The target is phosphopantetheine adenylyltransferase: MIRALFPGSFDPFTIGHLDIAERAAAQVGELVVGVGANPAKNPMFTVEQRVAMASAALAHLGNVRVAALQGATMDAARGLGAALIVKGVRGADDAAHEAVQAAFNLEAGGIDTWWIPTRPALSHVSSSAVRELFRLGKDAHRYVPPAISRFMTDNRGGS

The starting nanobody, numbered sequentially like the target rather than by an antibody scheme: ELQLVESGGGLVQAGGSLTVSCAASGRTISDFHMGWSRQAPGKERELVAGIYGNFITKYADTVKGRFTISRDNAKNTLYLQMNSLKPEDTAMYYCAASDLYETLNRPRYWGQGTQVTVSG

Predicted complex (target, then binder):
């Protein structure tokens, strides 16, 4: 059984992330979606909220679980017994950035990274775009799974 | 260790309403994804409602609009309000819990179940 780690901030989990997770889960024995607790950026949602969002979005997949990650991604992968890291990539610029991170994870952690190309129709979907729409009071429902859309709508009403 | 005990099942006429409860002990329900699964005779167990990390609710399409999951952290109790009940809702209803790092399709903890029977 091959276990893979799909790491990210997932702030929030988007339909782009869902597509990558579904495709990865179809190829491995188990997929762990790893939600980073790293405070390098000021996240819009708490790690608990982000774990809940991903968990609800992935509930239809029998071989997927969601974990909060502490520390470096390669250490988390080792602690989870993951054979590899899976990442979605959108294009050449994204691939260049991801290649640096993948080389570091391999050299420092001994864990390879496999890439899944983002579907062209989803290349404009990102957590940062969703966060921007949310902050502006705009509807972002098209870019997040339905369970997350309802949660975001409900929390906007409290502002 | 988390222990779950359901109650409130019974016989109800079609179109009626019923609330089932799940009392938890040993641990707080806020530490888990919580849900309700049901199993009709001869069928597989199915998740009908879930509350993920105390923030997000999700329902099976067959019950959406009719069932409401809720929780009371002070009483450490999970609820399922079932309205507009149909004979096909007849099943044993189980309270289920998963650690926050799992999904509700693989719960670690289960109650004993409470029978809901819808006649008519």
């Amino acid at each position: 059984m091959i276990r893979a780690l799909f790491p990210g901030s997932f702030d929030p989990f988007t339909i782009g992330h869902l597509d990558i997770a579904e495709r990865a889960a179809a190829q491995v024995g188990e997929l762990v979606v790893g939600v980073g607790a790293n405070p390098a950026k000021n996240p819009m949602f708490t790690v608990e909220q982000r774990v809940a969002m991903a968990s609800a979005a992935l509930a239809h997949l029998g071989n997927v679980r969601v974990a909060a990650l502490q520390g470096a991604t390669m250490d988390a992968a080792r602690g989870l017994g993951a054979a590899l890291i899976v990442k979605g990539v959108r294009g050449a610029d994204d691939a260049a950035h991801e290649a640096v991170q993948a080389a570091f994870n391999l050299e420092a952690g001994g864990i390879d990274t496999w890439w899944i190309p983002t579907r062209p129709a989803l290349s404009h979907v990102s957590s940062s775009a969703v966060r921007e729409l949310f902050r502006l009071g705009k509807d972002a429902h098209r870019y997040v799974p339905p369970a997350i859309s309802r949660f975001m709508t409900d929390n906007r009403g409290g502002s | 260790e988390l222990q779950l005990v359901e109650s409130g099942g019974g016989l109800v006429q079609a179109g009626g309403s019923l609330t089932v409860s799940c009392a938890a002990s040993g641990r707080t329900i806020s530490d888990f994804h919580m849900g309700w699964s049901r199993q009709a005779p001869g069928k597989e167990r199915e998740l009908v409602a879930g509350i993920y990390g105390n923030f997000i609710t999700k329902y099976a399409d067959t019950v959406k609009g009719r069932f409401t999951i809720s929780r009371d952290n002070a009483k450490n109790t999970l609820y399922l309000q079932m309205n507009s009940l149909k004979p096909e809702d007849t099943a044993m209803y189980y309270c289920a819990a998963s650690d926050l790092y799992e999904t509700l399709n693989r719960p670690r903890y289960w109650g004993q179940g409470t029978q809901v029977t819808v006649s008519g």

All structures and effects of substitutions described here come from computational prediction, not from measurement.

The first candidate changes Y to M at position 52, in the binder's CDR2, and E to Q at position 102, in CDR3. With these in place, the target is predicted to be engaged worse than by the starting design. An aromatic ring and a negative charge are removed, but neither design can be placed reliably on the target, so contacts offer no explanation. The starting design is kept.

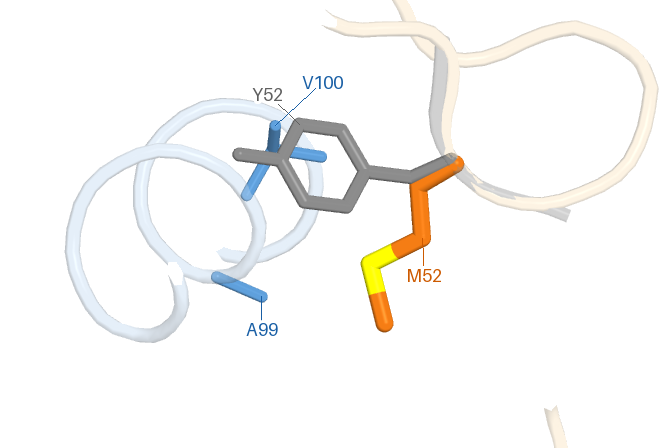
Y to M at position 52 near target A99 and V100, overlaid in the candidate's pose, with the old side chain gray, the new one orange and target residues blue. These views use one predicted model apiece and draw its polar contacts as dashes; the discussion ignores those that don't recur across predictions.

With Y to S at position 101 in CDR3, predicted binding is much stronger than for the starting design. The binder now takes a defined position, with its S101 resting against target A67. Replacing a bulky ring with a small side chain may make it easier for the loop to settle along this strand of the target. This becomes the best design so far.

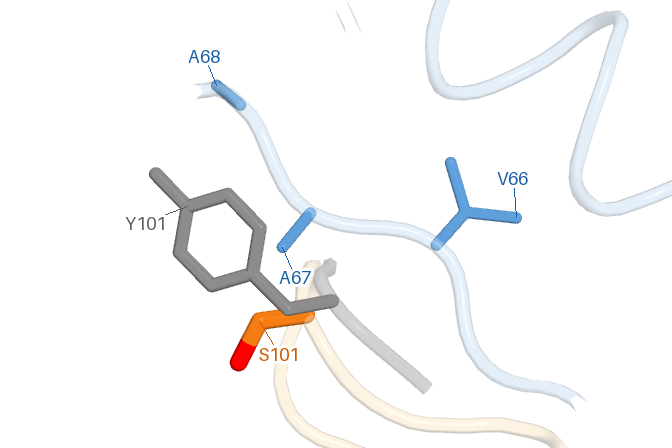
Y to S at position 101, with target V66, A67 and A68.

The variant with I to L at position 56 in CDR2 shows much poorer predicted binding. Binder I56 sits in a hydrophobic patch formed by the target's helical residues A52, M53, A56, I148 and F151, whereas the leucine variant has no reliable placement. The two side chains share size and hydrophobicity but branch differently, which suggests that the patch is sensitive to shape. Isoleucine stays.

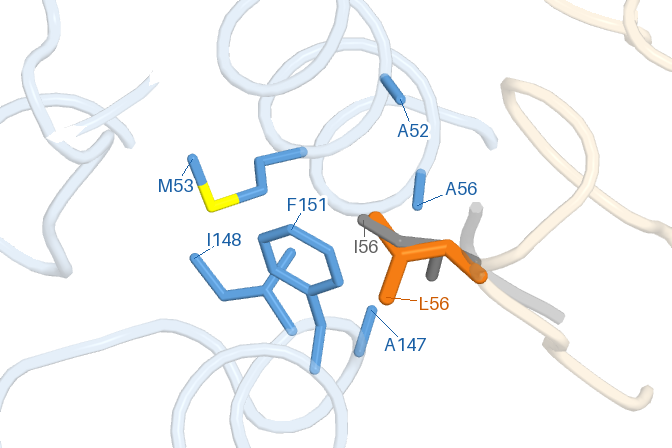
I to L at position 56, with target A52, M53, A56, I148 and F151.

With T to K at position 103 in CDR3, the target is expected to be engaged far less well than by the best design so far. Binder T103 lightly touches target L61, V64 and R65, and with lysine no convincing complex forms. A long, positive side chain may fit poorly here, particularly beside the target's arginine. The substitution is dropped.

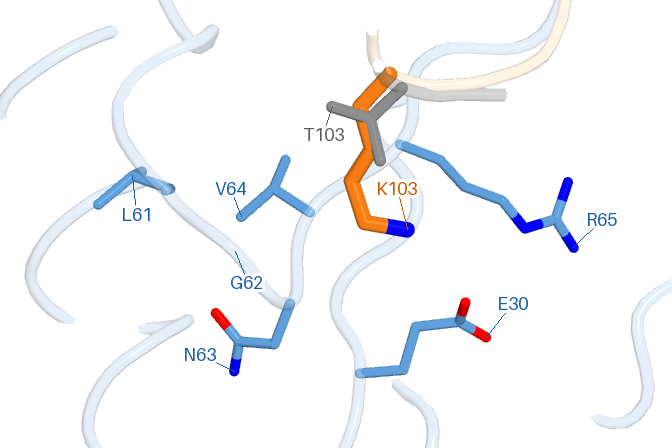
T to K at position 103, with target L61, V64 and R65.

With N to R at position 105 and R to I at position 106, both in CDR3, modelled binding is stronger than for the best design so far. Before, binder N105 hydrogen-bonds to the backbone of target A59, while binder R106 forms a salt bridge with target E30 and a hydrogen bond to the backbone of target G62. Afterwards, R105 lies along the target loop of H60, L61 and G62, and I106 just grazes that glycine. Packing on this loop may outweigh the lost polar bonds, though neither substitution can be credited alone. Both are carried forward.

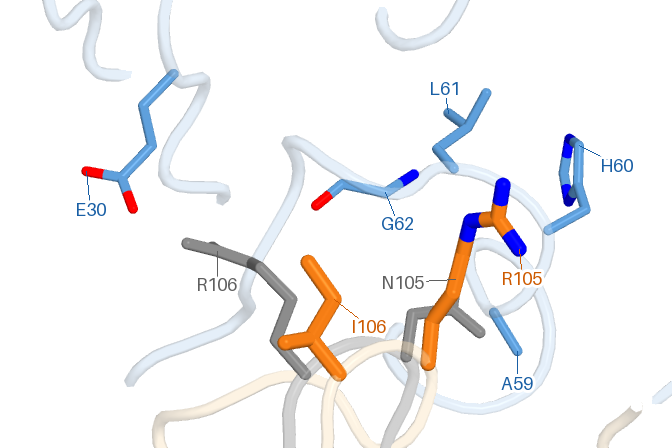
N to R at position 105 and R to I at position 106, with target E30 and A59 to G62.

The candidate with Y to R at position 52 and L to G at position 100 shows much poorer computed binding. Binder Y52 lies against target A52, S55, A56 and A59, and binder L100 brushes target V51 and V66. The candidate has no dependable placement. A charge facing alanines and a more flexible CDR3 are both plausible causes, and neither substitution is kept.

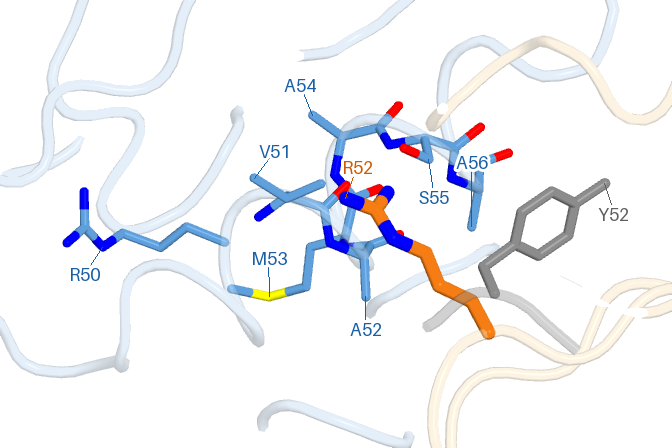
Y to R at position 52, overlaid in the earlier pose, with target A52, S55 and A56.

With S to M at position 101 and E to Y at position 102, predicted engagement falls far below that of the best design so far. In that design, the backbone of binder S101 hydrogen-bonds to target R65, and binder E102 makes slight contact with target R65 and V66. Two larger neighbors may disturb the loop's fit along this strand, as no clear binding mode remains. Both are discarded.

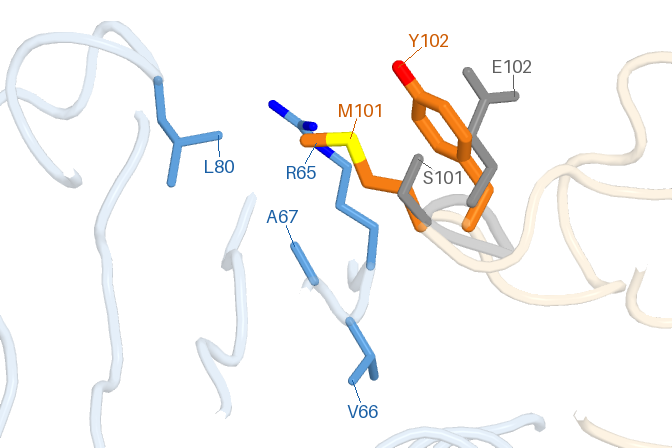
S to M at position 101 and E to Y at position 102, with target R65, V66, A67 and L80.

With I to N at position 106, binding is predicted to be much weaker than for the best design so far. Binder I106 only grazes target G62, yet with asparagine the binder docks differently and this position has no lasting target contact. So small a contact does not explain the loss; perhaps isoleucine helps shape CDR3. It is retained.

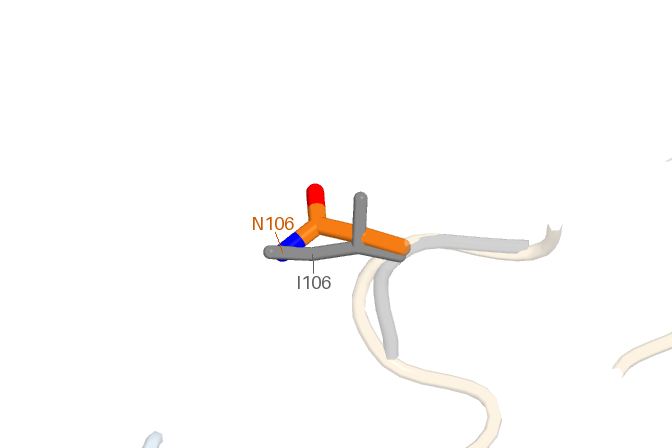
I to N at position 106, overlaid in the candidate's pose, with no target residue near enough to draw.

The variant with E to V at position 102 and R to T at position 105 shows far poorer modelled binding. It replaces a light contact with target R65 and V66 along with the arginine that covers target H60, L61 and G62, and its position becomes uncertain. Threonine may be too short to span that loop, although valine could also contribute. Neither is adopted.

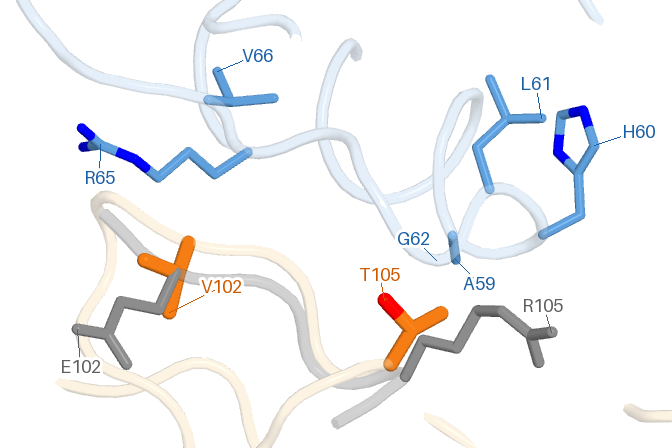
E to V at position 102 and R to T at position 105, with target H60, L61, G62, R65 and V66.

With I to K at position 56 and T to S at position 103, the target is predicted to be engaged much worse than by the best design so far. No reliable complex emerges. Lysine would bring a charge into the hydrophobic patch around target M53, I148 and F151, which seems costlier than trimming a methyl group from binder T103, only lightly in contact with the target. The pair is set aside.

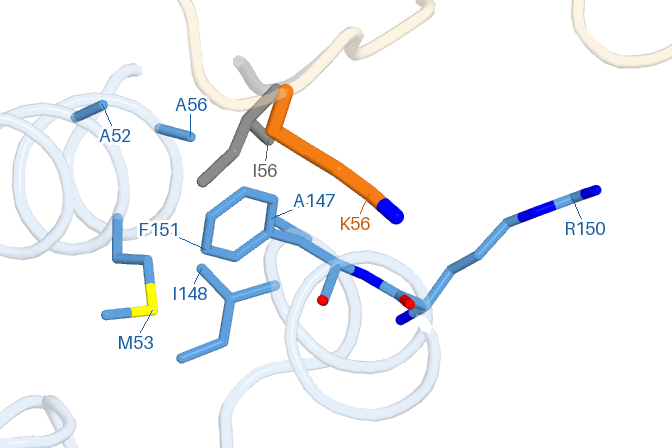
I to K at position 56, overlaid in the earlier pose, with target M53, I148 and F151.

With I to E at position 56 and E to W at position 102, computed binding is far weaker than for the best design so far. The binder again lacks a defined position. Burying a carboxylate against target M53, I148 and F151 is probably unfavorable, and tryptophan adds considerable bulk where binder E102 only skims target R65 and V66. Neither substitution goes forward.

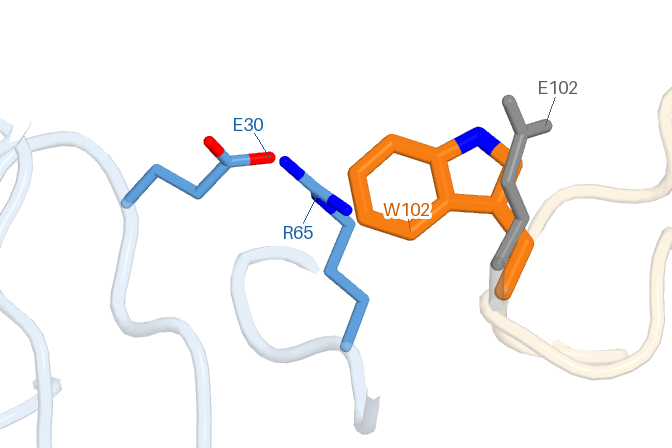
E to W at position 102, overlaid in the earlier pose, with target E30 and R65.

The candidate with S to E at position 101 and I to E at position 106 shows poorer predicted binding. It docks in another way: binder E101 lies against target G71, A72 and T73, whereas serine bonds through its backbone to target R65. Binder E106 has no consistent partner. The added negative charges may disfavor the earlier arrangement, and the best design so far stands.

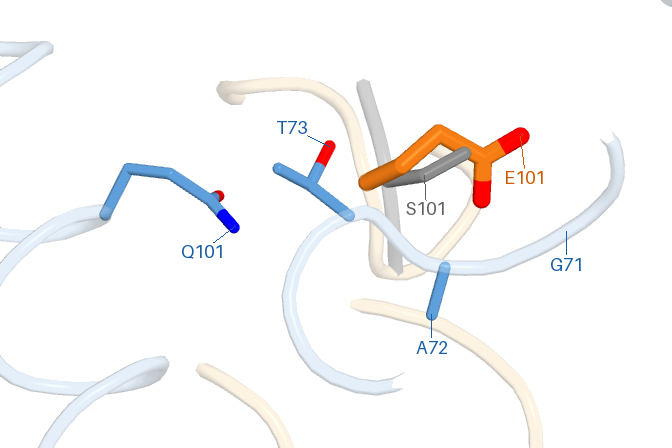
S to E at position 101, overlaid in the candidate's pose, with target G71, A72 and T73.

With R to H at position 105, the target is expected to be engaged far worse than by the best design so far. Arginine covers target H60, L61 and G62, but histidine reaches only G62. The effect spreads: binder I56 trades target I148 for A147, binder K58 leaves target A147, and binder S101 loses its backbone bond to target R65. Arginine's reach may therefore help seat both CDR2 and CDR3, and it stays.

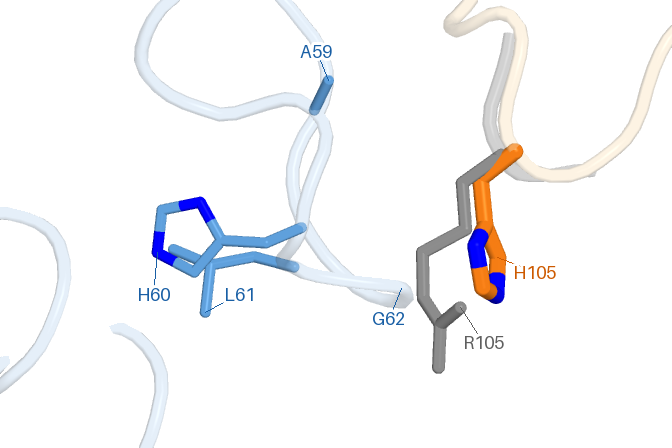
R to H at position 105, with target A59, H60, L61 and G62.

With Y to V at position 52 and L to Q at position 100, predicted binding is much weaker than for the best design so far. The candidate cannot be placed with confidence. Valine probably covers less of target A52, S55, A56 and A59 than the flat tyrosine ring, and glutamine puts a polar group near target V51 and V66. Both are dropped.

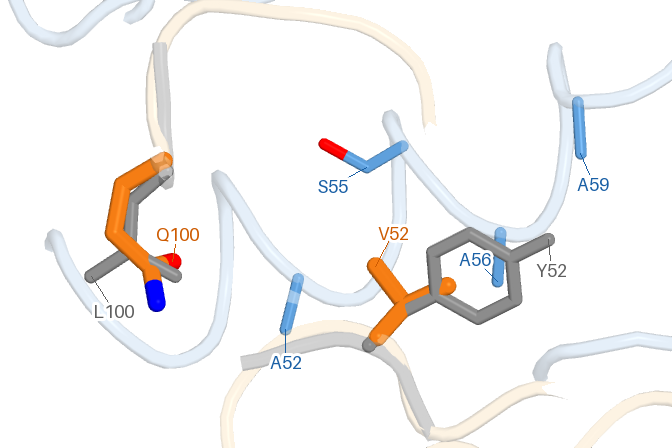
Y to V at position 52 and L to Q at position 100, overlaid in the earlier pose, with target A52, S55, A56 and A59.

The variant with S to Q at position 101 and R to V at position 105 shows much poorer computed binding. It enlarges the residue bonded to target R65 and shortens the one lying across target H60 to G62, leaving no clear binding mode. Either change could unseat CDR3, and neither is retained.

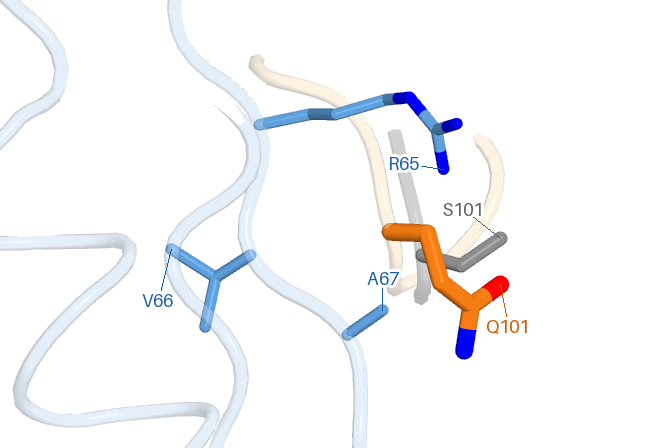
S to Q at position 101, overlaid in the earlier pose, with target R65, V66 and A67.

With Y to M at position 52 and R to D at position 105, modelled engagement is far worse than for the best design so far. The complex is no longer well defined. Methionine lacks the ring that lies on the target helix, and aspartate is short and negative where arginine stretches along the target loop, so both contacts may suffer. The candidate is discarded.

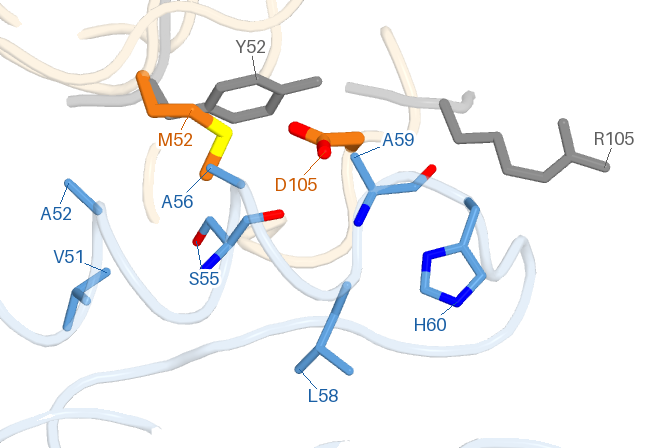
Y to M at position 52 and R to D at position 105, overlaid in the earlier pose, with target A52, S55, A56, A59 and H60.

With D to E at position 99 and T to N at position 103, binding is predicted to be stronger than for the best design so far. Binder position 99 has no lasting target contact before or after. Binder N103 replaces threonine's light touches with hydrogen bonds to the backbone of target L61 and V64, while binder R105 gives up its packing on target L61 and G62. An amide suits exposed backbone groups, so the new bonds are a likely cause, though the substitutions are not tested separately. Both are kept.

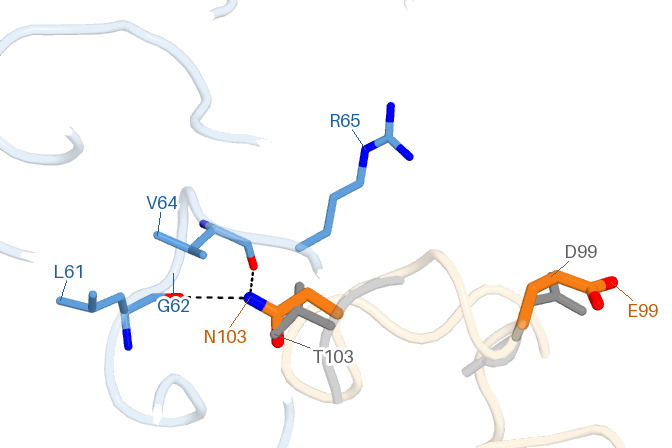
D to E at position 99 and T to N at position 103, with target L61, G62, V64 and R65.

The candidate with S to F at position 101 and N to L at position 103 shows far poorer predicted binding. Binder F101 keeps serine's backbone bond to target R65 and its contact with target A67, so a ring can be accommodated here. Binder L103 exchanges asparagine's hydrogen bonds for packing against target E30, N63 and R65, and binder L104 gains contact with target S55, L58 and A59. The added packing apparently fails to replace those bonds, though phenylalanine may carry a cost too. Neither is kept.

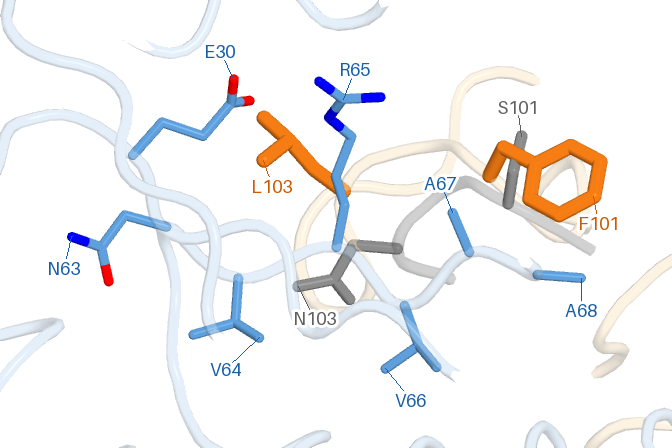
S to F at position 101 and N to L at position 103, with target E30, N63, R65 and A67.

The best design overall carries E99, S101, N103, R105 and I106, and is predicted to bind far better than the start, with moderate confidence in its interface: ELQLVESGGGLVQAGGSLTVSCAASGRTISDFHMGWSRQAPGKERELVAGIYGNFITKYADTVKGRFTISRDNAKNTLYLQMNSLKPEDTAMYYCAASELSENLRIPRYWGQGTQVTVSG

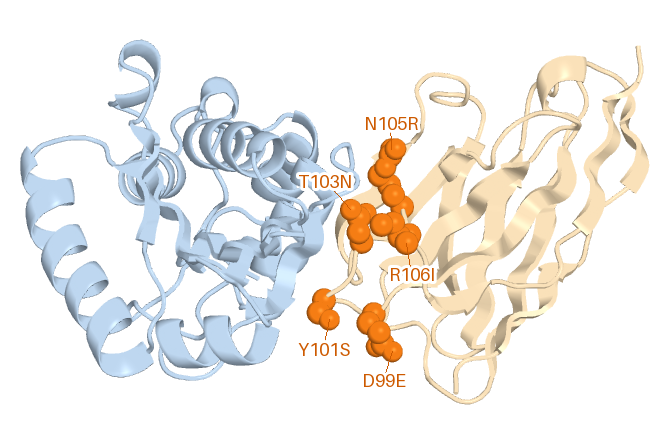
The whole final complex, with the target pale blue, the binder pale orange and side chains that differ from the start as orange spheres.

The predictions favor a binder that covers the target's helices with hydrophobic CDR2 side chains. Binder I56 fits the patch around target M53, I148 and F151, where even leucine fares badly. Binder Y52 lays its ring on target S55, A56 and A59, although its replacements are tested only in pairs. Binder F55 rests on target E48, Q49, A52 and F151, while binder H33 and K58 hydrogen-bond to target S55 and the backbone of target A56, respectively; these three are never varied.

In CDR3, the predictions favor bonding to the target's backbone: a small serine at position 101, whose own backbone bonds to target R65, and asparagine at position 103 for target L61 and V64. They also favor a long arginine at position 105 against target H60, and isoleucine at position 106 despite its minimal contact. They argue against shortening position 105, placing lysine at position 103 or placing asparagine at position 106. Less certainly, since the evidence comes from paired substitutions, they disfavor charges at positions 52 and 56, bulky rings at position 102, and giving up the hydrogen bonds at position 103 for hydrophobic packing.